The site on this target poses a problem of mixed chemistry. Acidic and basic side chains lie close together on its helices, strands and loops, and between them are small greasy patches. A binder must therefore place each charge opposite the right partner while still burying enough nonpolar surface. The target was a Dabb family protein from a Nitrospinota bacterium, and the sequence used may be one domain of it. The binder was a nanobody, a single antibody domain that makes most of its contacts through three loops, CDR1 to CDR3. All structures and outcomes described here were computed, not measured.

Target sequence: MIRHVVLFKLKEGFGPEHGKRLADALTALKGSTGGLMVECETGLDVVRGGNSYDLALNTVFRSVGDLEKYRVHPEHKKVLELIGELCSTRCAVDYEIKAG

Starting binder sequence: QVQLQESGGGLVQAGGSLRLSCAASGSTDDILVMGWYRQAPGKQRELVAHSTRGGRTFYADSVKGRFTISRDNAKNTVYLQMNSLKPEDTAVYYCNALELDPYDYMPNYWGQGTQVTVSS

Predicted starting complex, target first:
């Protein structure tokens, strides 16, 4: 299985309400992408340290192939537009985990 | 690649108006967001306004009601109409474009900047 983790920073001028809107849109992708996501969790940062991003997405896919299907899925593209509107930065890591 | 060219800056008296233009060229089909940032001497660059290709807009509080962003998707051009200008609006104004990327990059393109100077 593949764990796909993404961190987001909001643009200046956007706050917790906008972070929540993005988190909700990302969480909805579990239901709207046809079962590609095995797990989906979002979380707003609560520490607010100097190195903090604002929002995390943590997902699991059965394979790199399913992750690639997710990337091009029409519902994901709609959320990419929201990410572009709200976020200044994102970064990601993708790594193997044992099927459990 | 996307290249951005700003125009329309200049010197204007307080209370006056200017219109900035930014034309995008190159591989422009995937531009999601176009907008304007500004940087005054000794200050950090700040977001002024942006427009999504779906028509949603954002304005910094300092410019709401005075500035209007518009976007011509057919020409890949964004405009910033700046009315009721104040000396505090004096800055270099930069055009920015964000490209769609499903692979978790945030590819941003920047113009060279155009100076706006508002005299009292």
């Amino acid at each position: 299985m593949i764990r796909h983790v993404v961190l987001f920073k909001l643009k200046e001028g956007f706050g917790p309400e906008h972070g929540k809107r993005l988190a909700d849109a990302l969480t909805a992708l579990k239901g709207s992408t046809g079962g590609l996501m095995v797990e989906c969790e979002t979380g707003l940062d609560v520490v607010r340290g100097g190195n903090s991003y604002d929002l995390a997405l943590n997902t699991v896919f059965r394979s790199v192939g399913d992750l690639e299907k997710y990337r091009v899925h029409p519902e994901h593209k709609k959320v990419l537009e929201l990410i572009g509107e709200l976020c200044s930065t994102r970064c990601a890591v993708d790594y193997e985990i044992k099927a459990g | 690649q996307v290249q951005l060219q700003e125009s329309g800056g200049g010197l204007v008296q307080a209370g006056g108006s200017l219109r900035l233009s930014c034309a995008a060229s190159g591989s422009t089909d995937d531009i999601l967001v176009m907008g304007w940032y500004r940087q005054a001497p000794g200050k950090q660059r700040e977001l002024v306004a942006h427009s999504t290709r779906g028509g949603r807009t954002f304005y910094a509080d300092s410019v709401k009601g005075r500035f209007t962003i518009s976007r011509d998707n057919a020409k890949n051009t964004v405009y910033l109409q700046m009315n009721s200008l104040k000396p505090e609006d004096t800055a270099v104004y930069y055009c920015n474009a964000l490209e769609l990327d499903p692979y978790d990059y945030m590819p941003n393109y920047w113009g060279q900047g155009t100076q706006v100077t508002v005299s009292s």

Residues were numbered sequentially along each chain, not by an antibody scheme. In the starting model, binder CDR2 faced the target's acidic residues: Arg53 formed a salt bridge with Glu81, and Arg56 formed one with Glu85. Binder His50 hydrogen-bonded to target Lys11, and Phe58 lay against Gly13 and Phe14. In CDR3, binder Asp104 paired with target Arg71 and Arg90, Tyr103 met Glu68 and Arg71, and Met106 covered the strand from Cys87 to Arg90. Each candidate below was compared with the incumbent, the best design up to that point.

The first candidate carried R53F in CDR2. Predicted binding was weaker, and the starting design remained the incumbent. Arg53 had formed a salt bridge with target Glu81, whereas Phe53 kept no lasting contact with the target. An uncharged ring cannot replace that ionic pairing, which probably contributed to the loss.

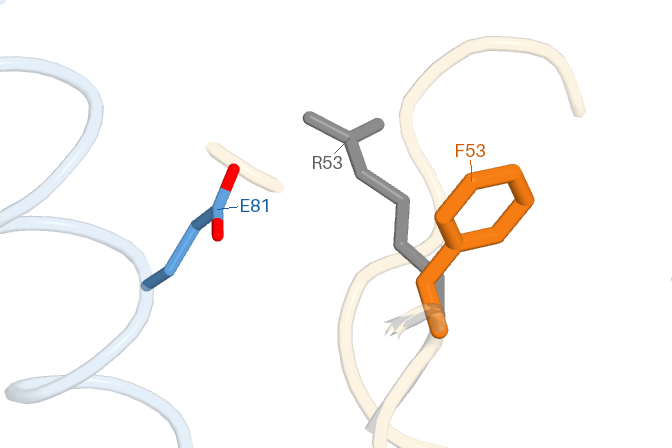
R53F is shown beside target Glu81, with the old side chain in gray, the new one in orange and the target residue in blue. These views use one predicted model apiece and draw its polar contacts as dashes; a bond that most other predictions lack is treated as absent in the text.

The next candidate combined R53L in CDR2, F58Y in CDR2 and M106L in CDR3. By the model it was less likely to bind than the incumbent, which stayed in place. Leu53 lost the salt bridge but made a backbone hydrogen bond to target Glu81, and Tyr58 still touched Phe14. Leu106 touched only Arg90, where Met106 had also reached Cys87, Ser88 and Thr89. That narrower coverage may have mattered, but the three mutations were not separated.

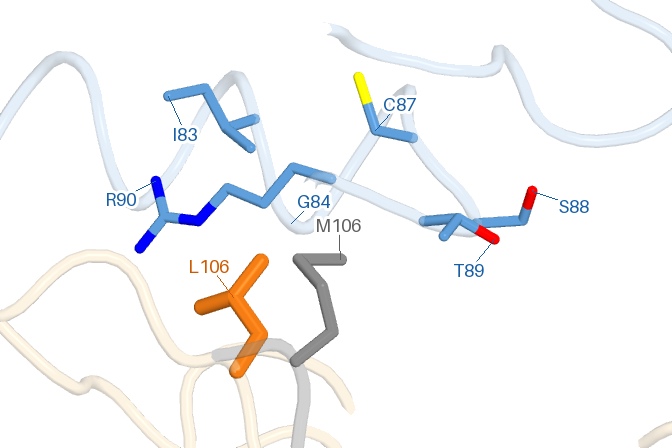
M106L is shown among target residues Ile83, Gly84, Cys87, Ser88, Thr89 and Arg90.

H50E in CDR2 was then joined with L98N and D104E in CDR3. Computed binding went down sharply, and the incumbent was kept. Before the change, His50 had bonded to target Lys11, Leu98 had rested on Gly84, and Asp104 had paired with Arg71 and Arg90. Afterwards the model could not place the binder dependably, so no new contacts can be read and no single mutation can be blamed.

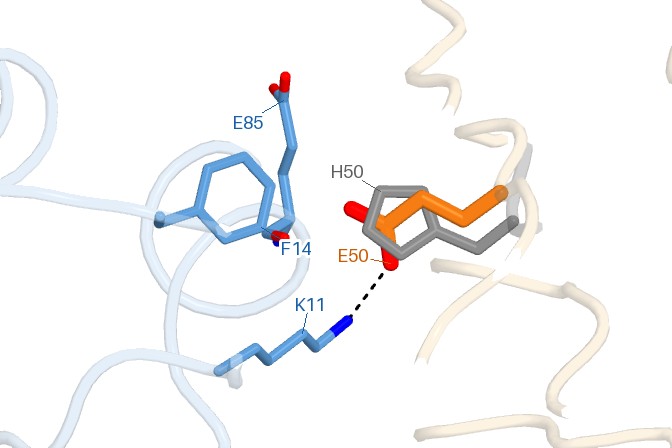
H50E is shown near target Lys11, Phe14 and Glu85.

A single CDR3 mutation, L100V, followed. Predicted binding was stronger, and this candidate became the incumbent. Leu100 had touched target Leu80; the smaller Val100 touched both Leu80 and Ile83. Elsewhere, binder Leu32 gained contact with Leu80, and Thr52 gained a hydrogen bond to Glu81. One inference is that a slimmer nonpolar side chain let the surfaces settle closer together.

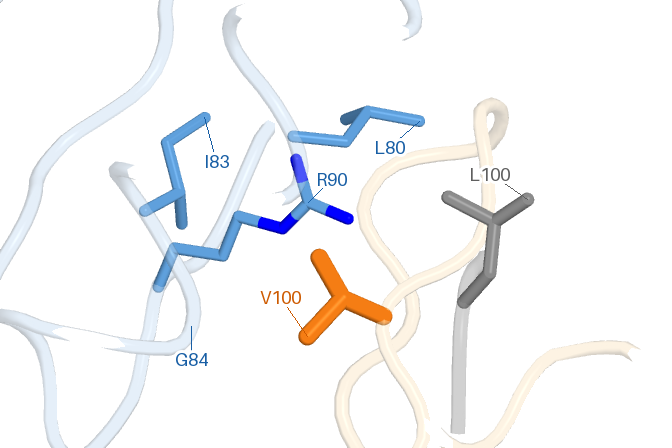
L100V is shown with target Leu80, Ile83, Gly84 and Arg90.

T52K, in CDR2, was made on that new incumbent. Predicted affinity decreased by a large margin, so the mutation was dropped. Thr52 had hydrogen-bonded to target Glu81 and lain against Glu81 and Glu85. Lys52 did form a salt bridge with Glu85, yet binder Leu32, Val33 and Gly54 all lost contacts. The longer side chain probably disturbed the close fit around it, at a cost one new ion pair did not repay.

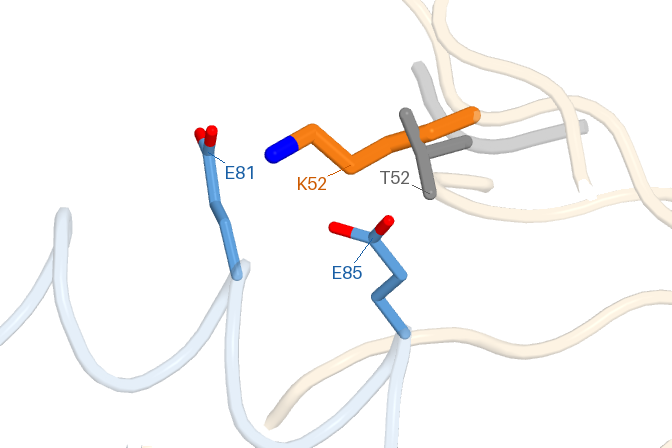
T52K is shown with target Glu81 and Glu85.

D101G changed the CDR3 loop. The candidate was less likely to bind, by the model, and the incumbent stood. Asp101 had contributed a backbone hydrogen bond to target Arg90, which Gly101 did not keep. Contacts from binder Leu32 to Glu81 and from Val100 to Leu80 and Ile83 also disappeared. Because glycine is the most flexible residue, it may have loosened the loop that presented these groups.

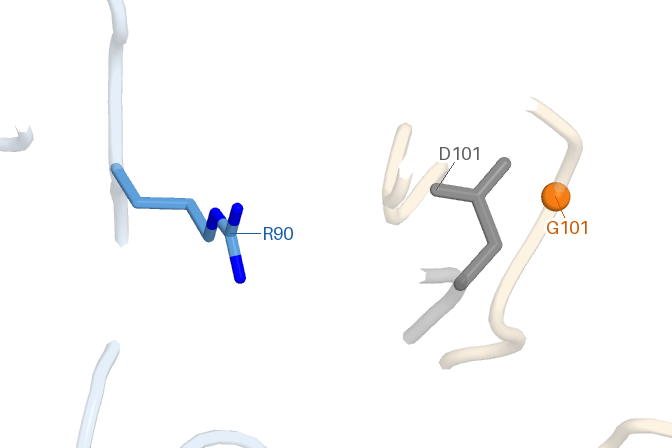
D101G is shown beside target Arg90.

With R56H in CDR2, computed binding fell far below that of the incumbent, which was retained. Arg56 had packed against target Glu85 and formed a salt bridge with it, despite lying near the like-charged Arg21. His56 only grazed Glu81 and Glu85, and the backbone hydrogen bond from binder Tyr105 to Arg90 was lost too. Histidine is shorter and usually mostly neutral, so it was probably a poor substitute for arginine opposite this acid.

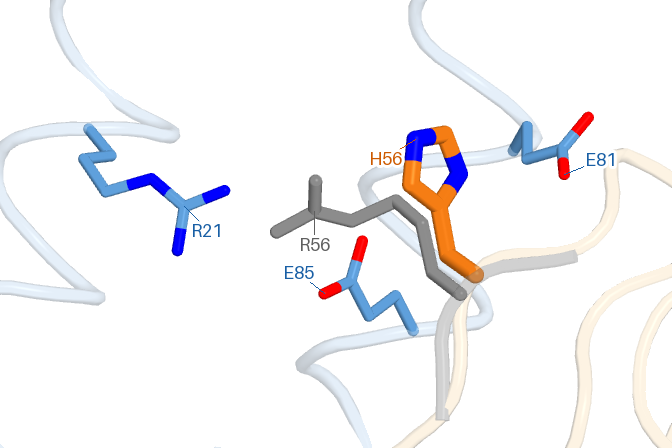
R56H is shown with target Arg21, Glu81 and Glu85.

F58Y, part of an earlier combination, was next made alone in CDR2. Predicted binding was essentially unchanged, and the incumbent kept Phe58. Both side chains packed against target Phe14. The two rings offer similar aromatic surface, and the added hydroxyl found no recorded partner, which fits the level result.

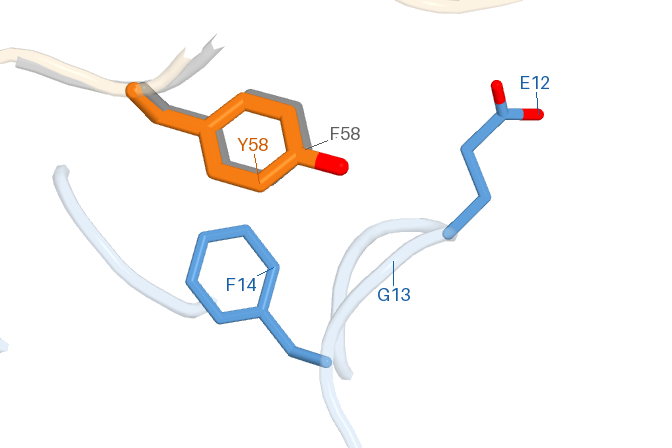
F58Y is shown with target Glu12, Gly13 and Phe14.

CDR2 position 53 then received isoleucine, as R53I. Predicted affinity increased, and the candidate became the incumbent, now carrying Ile53 and Val100. In the preceding model, Arg53 had touched target Glu81 through a backbone hydrogen bond; Ile53 merely brushed that residue. The contacts do not explain the gain, especially since R53F had also lost contact and fared worse. That earlier comparison, however, was made with Leu100 in place.

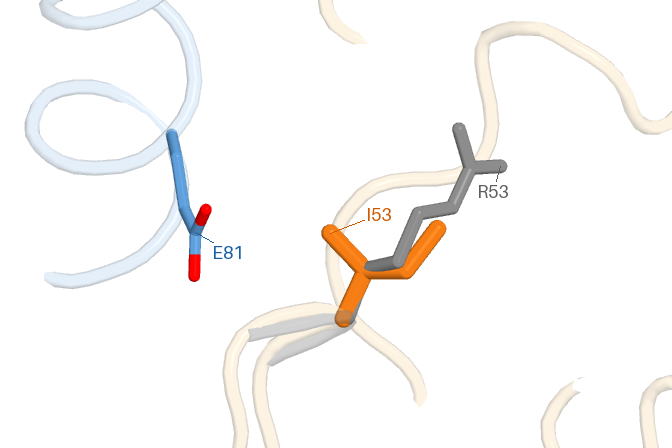
R53I is shown beside target Glu81.

Three mutations came next: F58Y in CDR2, with P102E and P107E in CDR3. Computed binding went up, and all three were carried forward in the new incumbent. Tyr58 still packed on target Phe14. Glu102 kept the backbone hydrogen bond and packing to Arg71 but gave up contact with Leu80, while position 107 touched nothing steadily before or after. An acid near basic Arg71 is a plausible source of benefit. F58Y had been neutral alone, but P102E and P107E were never separated.

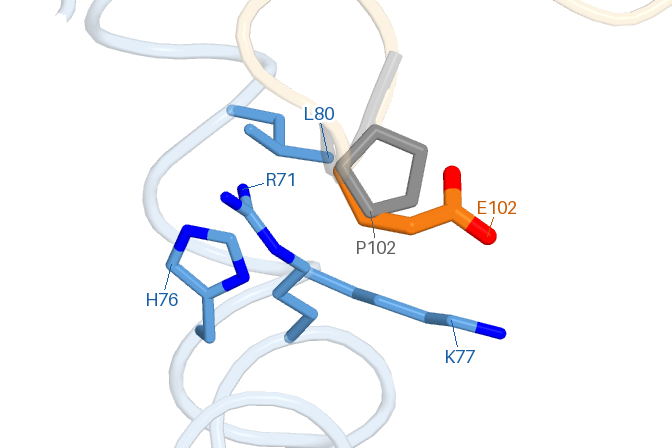
P102E is shown with target Arg71, His76, Lys77 and Leu80.

G55D placed an acid in CDR2. The model saw no real difference in binding, and the incumbent was unchanged. Gly55 had only skimmed target Glu81, and so did Asp55. With so little contact on either side of the change, this position probably had little influence.

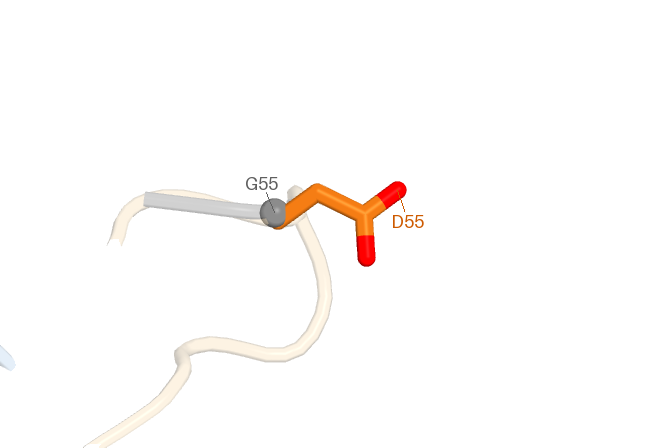
G55D is shown in close-up, with no target residue near enough to be drawn.

At the neighboring CDR2 position, G54N also left predicted binding about level, and Gly54 was kept. Glycine had made a backbone hydrogen bond to target Glu81. Asn54 made a hydrogen bond to the same residue and packed on it, and binder Leu32 and Arg56 gained contact with it as well. Since Glu81 was already engaged, the extra contacts may have been largely redundant.

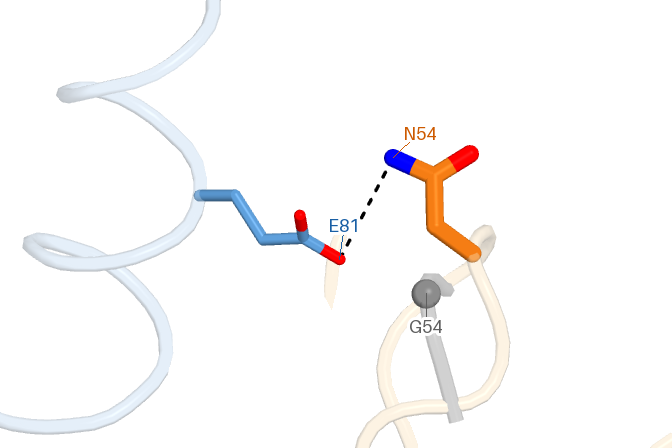
G54N is shown with target Glu81.

H50R replaced a CDR2 histidine with arginine. Predicted binding was weaker, and His50 stayed. The histidine had hydrogen-bonded to target Lys11 and packed on Lys11, Phe14 and Glu85. Arg50 touched only Lys11, a residue of like charge, and their repulsion probably hurt. Tyr58 gained a hydrogen bond to Glu85, but the side chain of binder Asn108 lost its bond to the backbone of Ser88.

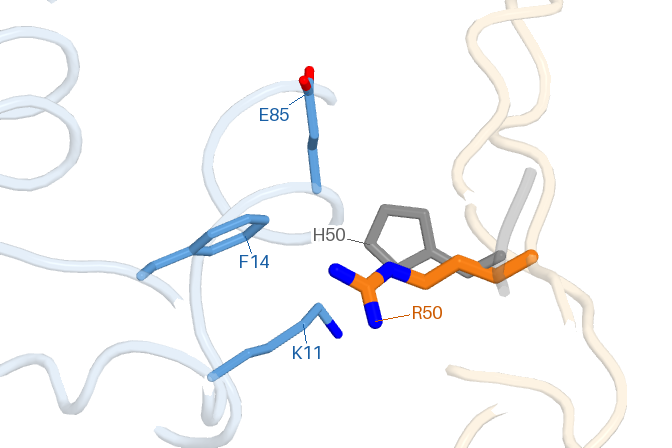
H50R is shown with target Lys11, Phe14 and Glu85.

L32V shortened a CDR1 side chain. By the model, the candidate was about as likely to bind as the incumbent, which remained. Leu32 had packed on target Leu80, while Val32 lightly touched Leu80 and Gly84. Both are nonpolar, and that shared character may have been enough here.

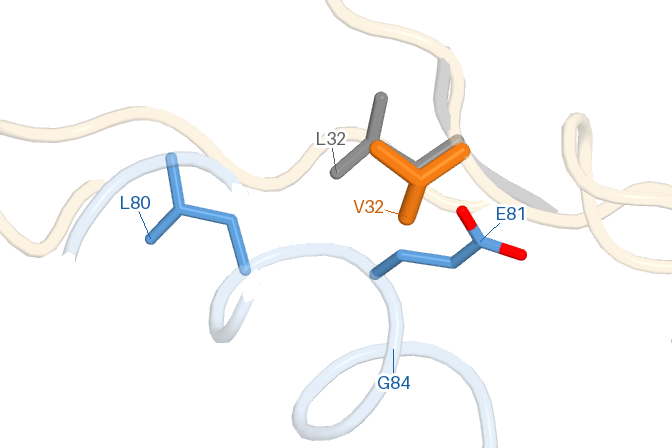
L32V is shown with target Leu80, Glu81 and Gly84.

L98Q, Y105G and N108H were combined in CDR3. Computed binding neither rose nor fell appreciably, and none was adopted. Gln98 still packed on target Gly84 and added hydrogen bonds to Lys11 and to the backbone of Gly84 and Cys87. Gly105 kept the backbone hydrogen bond to Arg90, and His108 kept its side-chain bond to the backbone of Ser88. Why the added bonds brought no gain is not clear from the contacts, and opposing effects could be hidden in the combination.

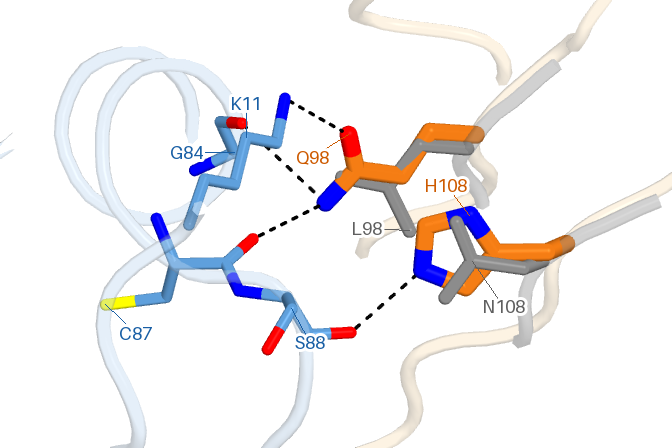
L98Q and N108H are shown with target Lys11, Gly84, Cys87 and Ser88.

M106F brought an aromatic ring into CDR3. Predicted affinity decreased, so Met106 was retained. Both side chains packed on target Ile83, Cys87, Ser88, Thr89 and Arg90. The difference lay next door: binder Asp104 lost its backbone hydrogen bond and its salt bridge to Arg90. The bulkier, more rigid ring may have displaced it.

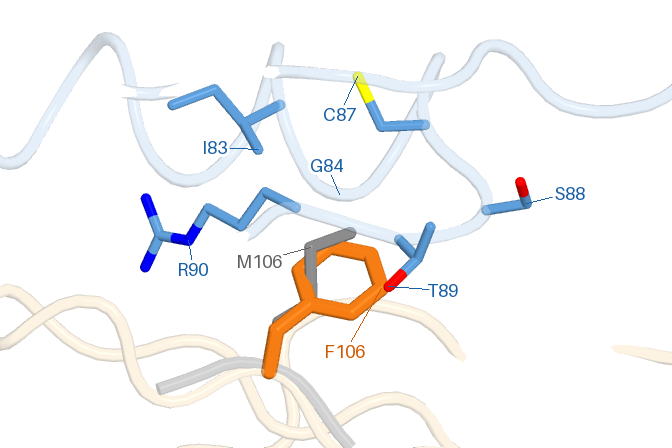
M106F is shown with target Ile83, Gly84, Cys87, Ser88, Thr89 and Arg90.

Y103H, also in CDR3, gave a candidate the model could not distinguish from the incumbent, and Tyr103 was kept. Tyrosine had hydrogen-bonded to target Glu68 and packed on Glu68 and Arg71. His103 preserved the hydrogen bond and the contact with Arg71. Both side chains combine a ring with a polar group, which probably explains the tie.

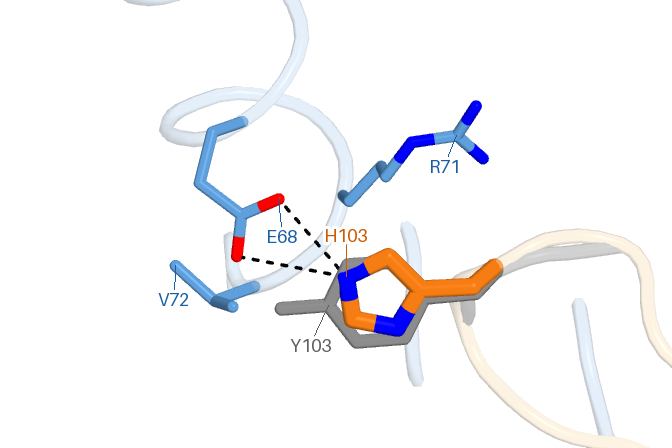
Y103H is shown with target Glu68, Arg71 and Val72.

D101W, Y105R and M106S were made together in CDR3. Predicted binding was much weaker, and the incumbent held. The backbone hydrogen bonds from positions 101 and 105 to target Arg90 vanished, and Ser106 just grazed Arg90 where Met106 had covered five residues. Val100 and Glu102 lost their contacts as well. Placing Arg105 near a basic residue may have contributed, but the mutations' effects cannot be divided.

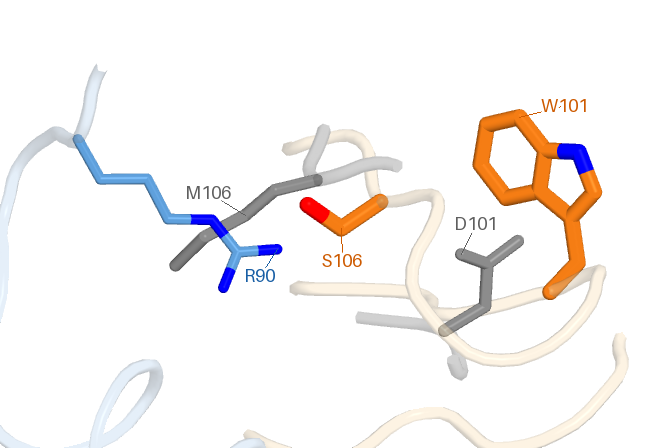
M106S and D101W are shown near target Arg90, with the old binder laid onto the new pose.

L32I returned to CDR1. Predicted binding was again on a par with the incumbent, which was not replaced. Leu32 had packed on target Leu80, whereas Ile32 packed on Glu81 instead. The similar size and nonpolar character of the two side chains may account for the small effect.

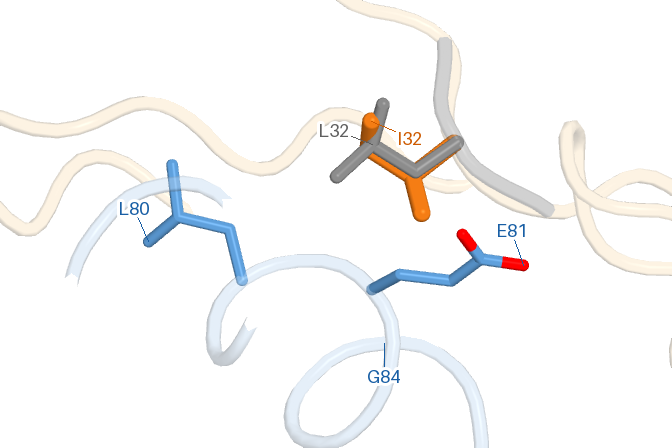
L32I is shown with target Leu80, Glu81 and Gly84.

The best design overall was therefore the candidate that had added F58Y, P102E and P107E to L100V and R53I. Its predicted binding was far stronger than that of the starting design, and its interface was modeled with confidence.

Final binder sequence: QVQLQESGGGLVQAGGSLRLSCAASGSTDDILVMGWYRQAPGKQRELVAHSTIGGRTYYADSVKGRFTISRDNAKNTVYLQMNSLKPEDTAVYYCNALEVDEYDYMENYWGQGTQVTVSS

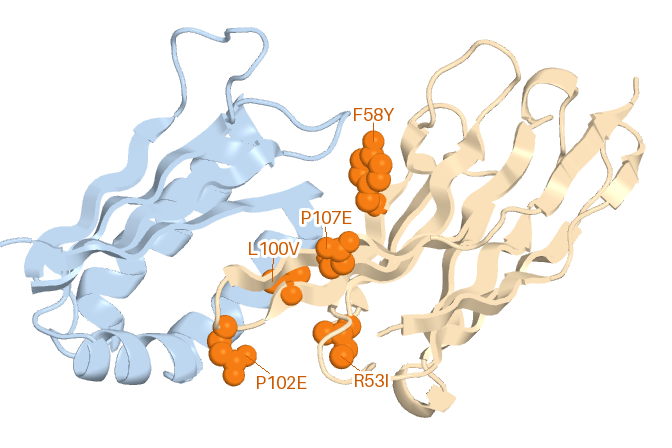
The whole final complex is shown with the target in pale blue, the binder in pale orange and the side chains that differ from the start as orange spheres.

Taken together, the predictions favored a binder that matched this site's charges closely and kept its nonpolar contacts compact. In CDR2, they favored arginine at 56 to pair with target Glu85, small polar threonine at 52 beside Glu81, and histidine at 50 facing Lys11. Arginine at 50 was unfavorable, and glutamate there appeared only in a failed combination. Position 58 accepted either phenylalanine or tyrosine against Phe14. Isoleucine at 53 was favored once Val100 was present, although phenylalanine alone and leucine in a combination had done worse before that.

In CDR3, the predictions favored valine at 100 against Leu80, aspartate at 101 to support the backbone bond to Arg90, and flexible methionine at 106 along the strand. Asp104 appeared important for pairing with Arg71 and Arg90, but it was never changed alone. Glutamates at 102 and 107 were favored as a pair, with the credit unresolved. Positions 32, 54, 55 and 103 tolerated the single mutations made there, so they seem less decisive. The main things to avoid were added positive charge near Lys11, loss of the arginine facing Glu85, and bulk or flexibility that disturbs the CDR3 contacts with Arg90.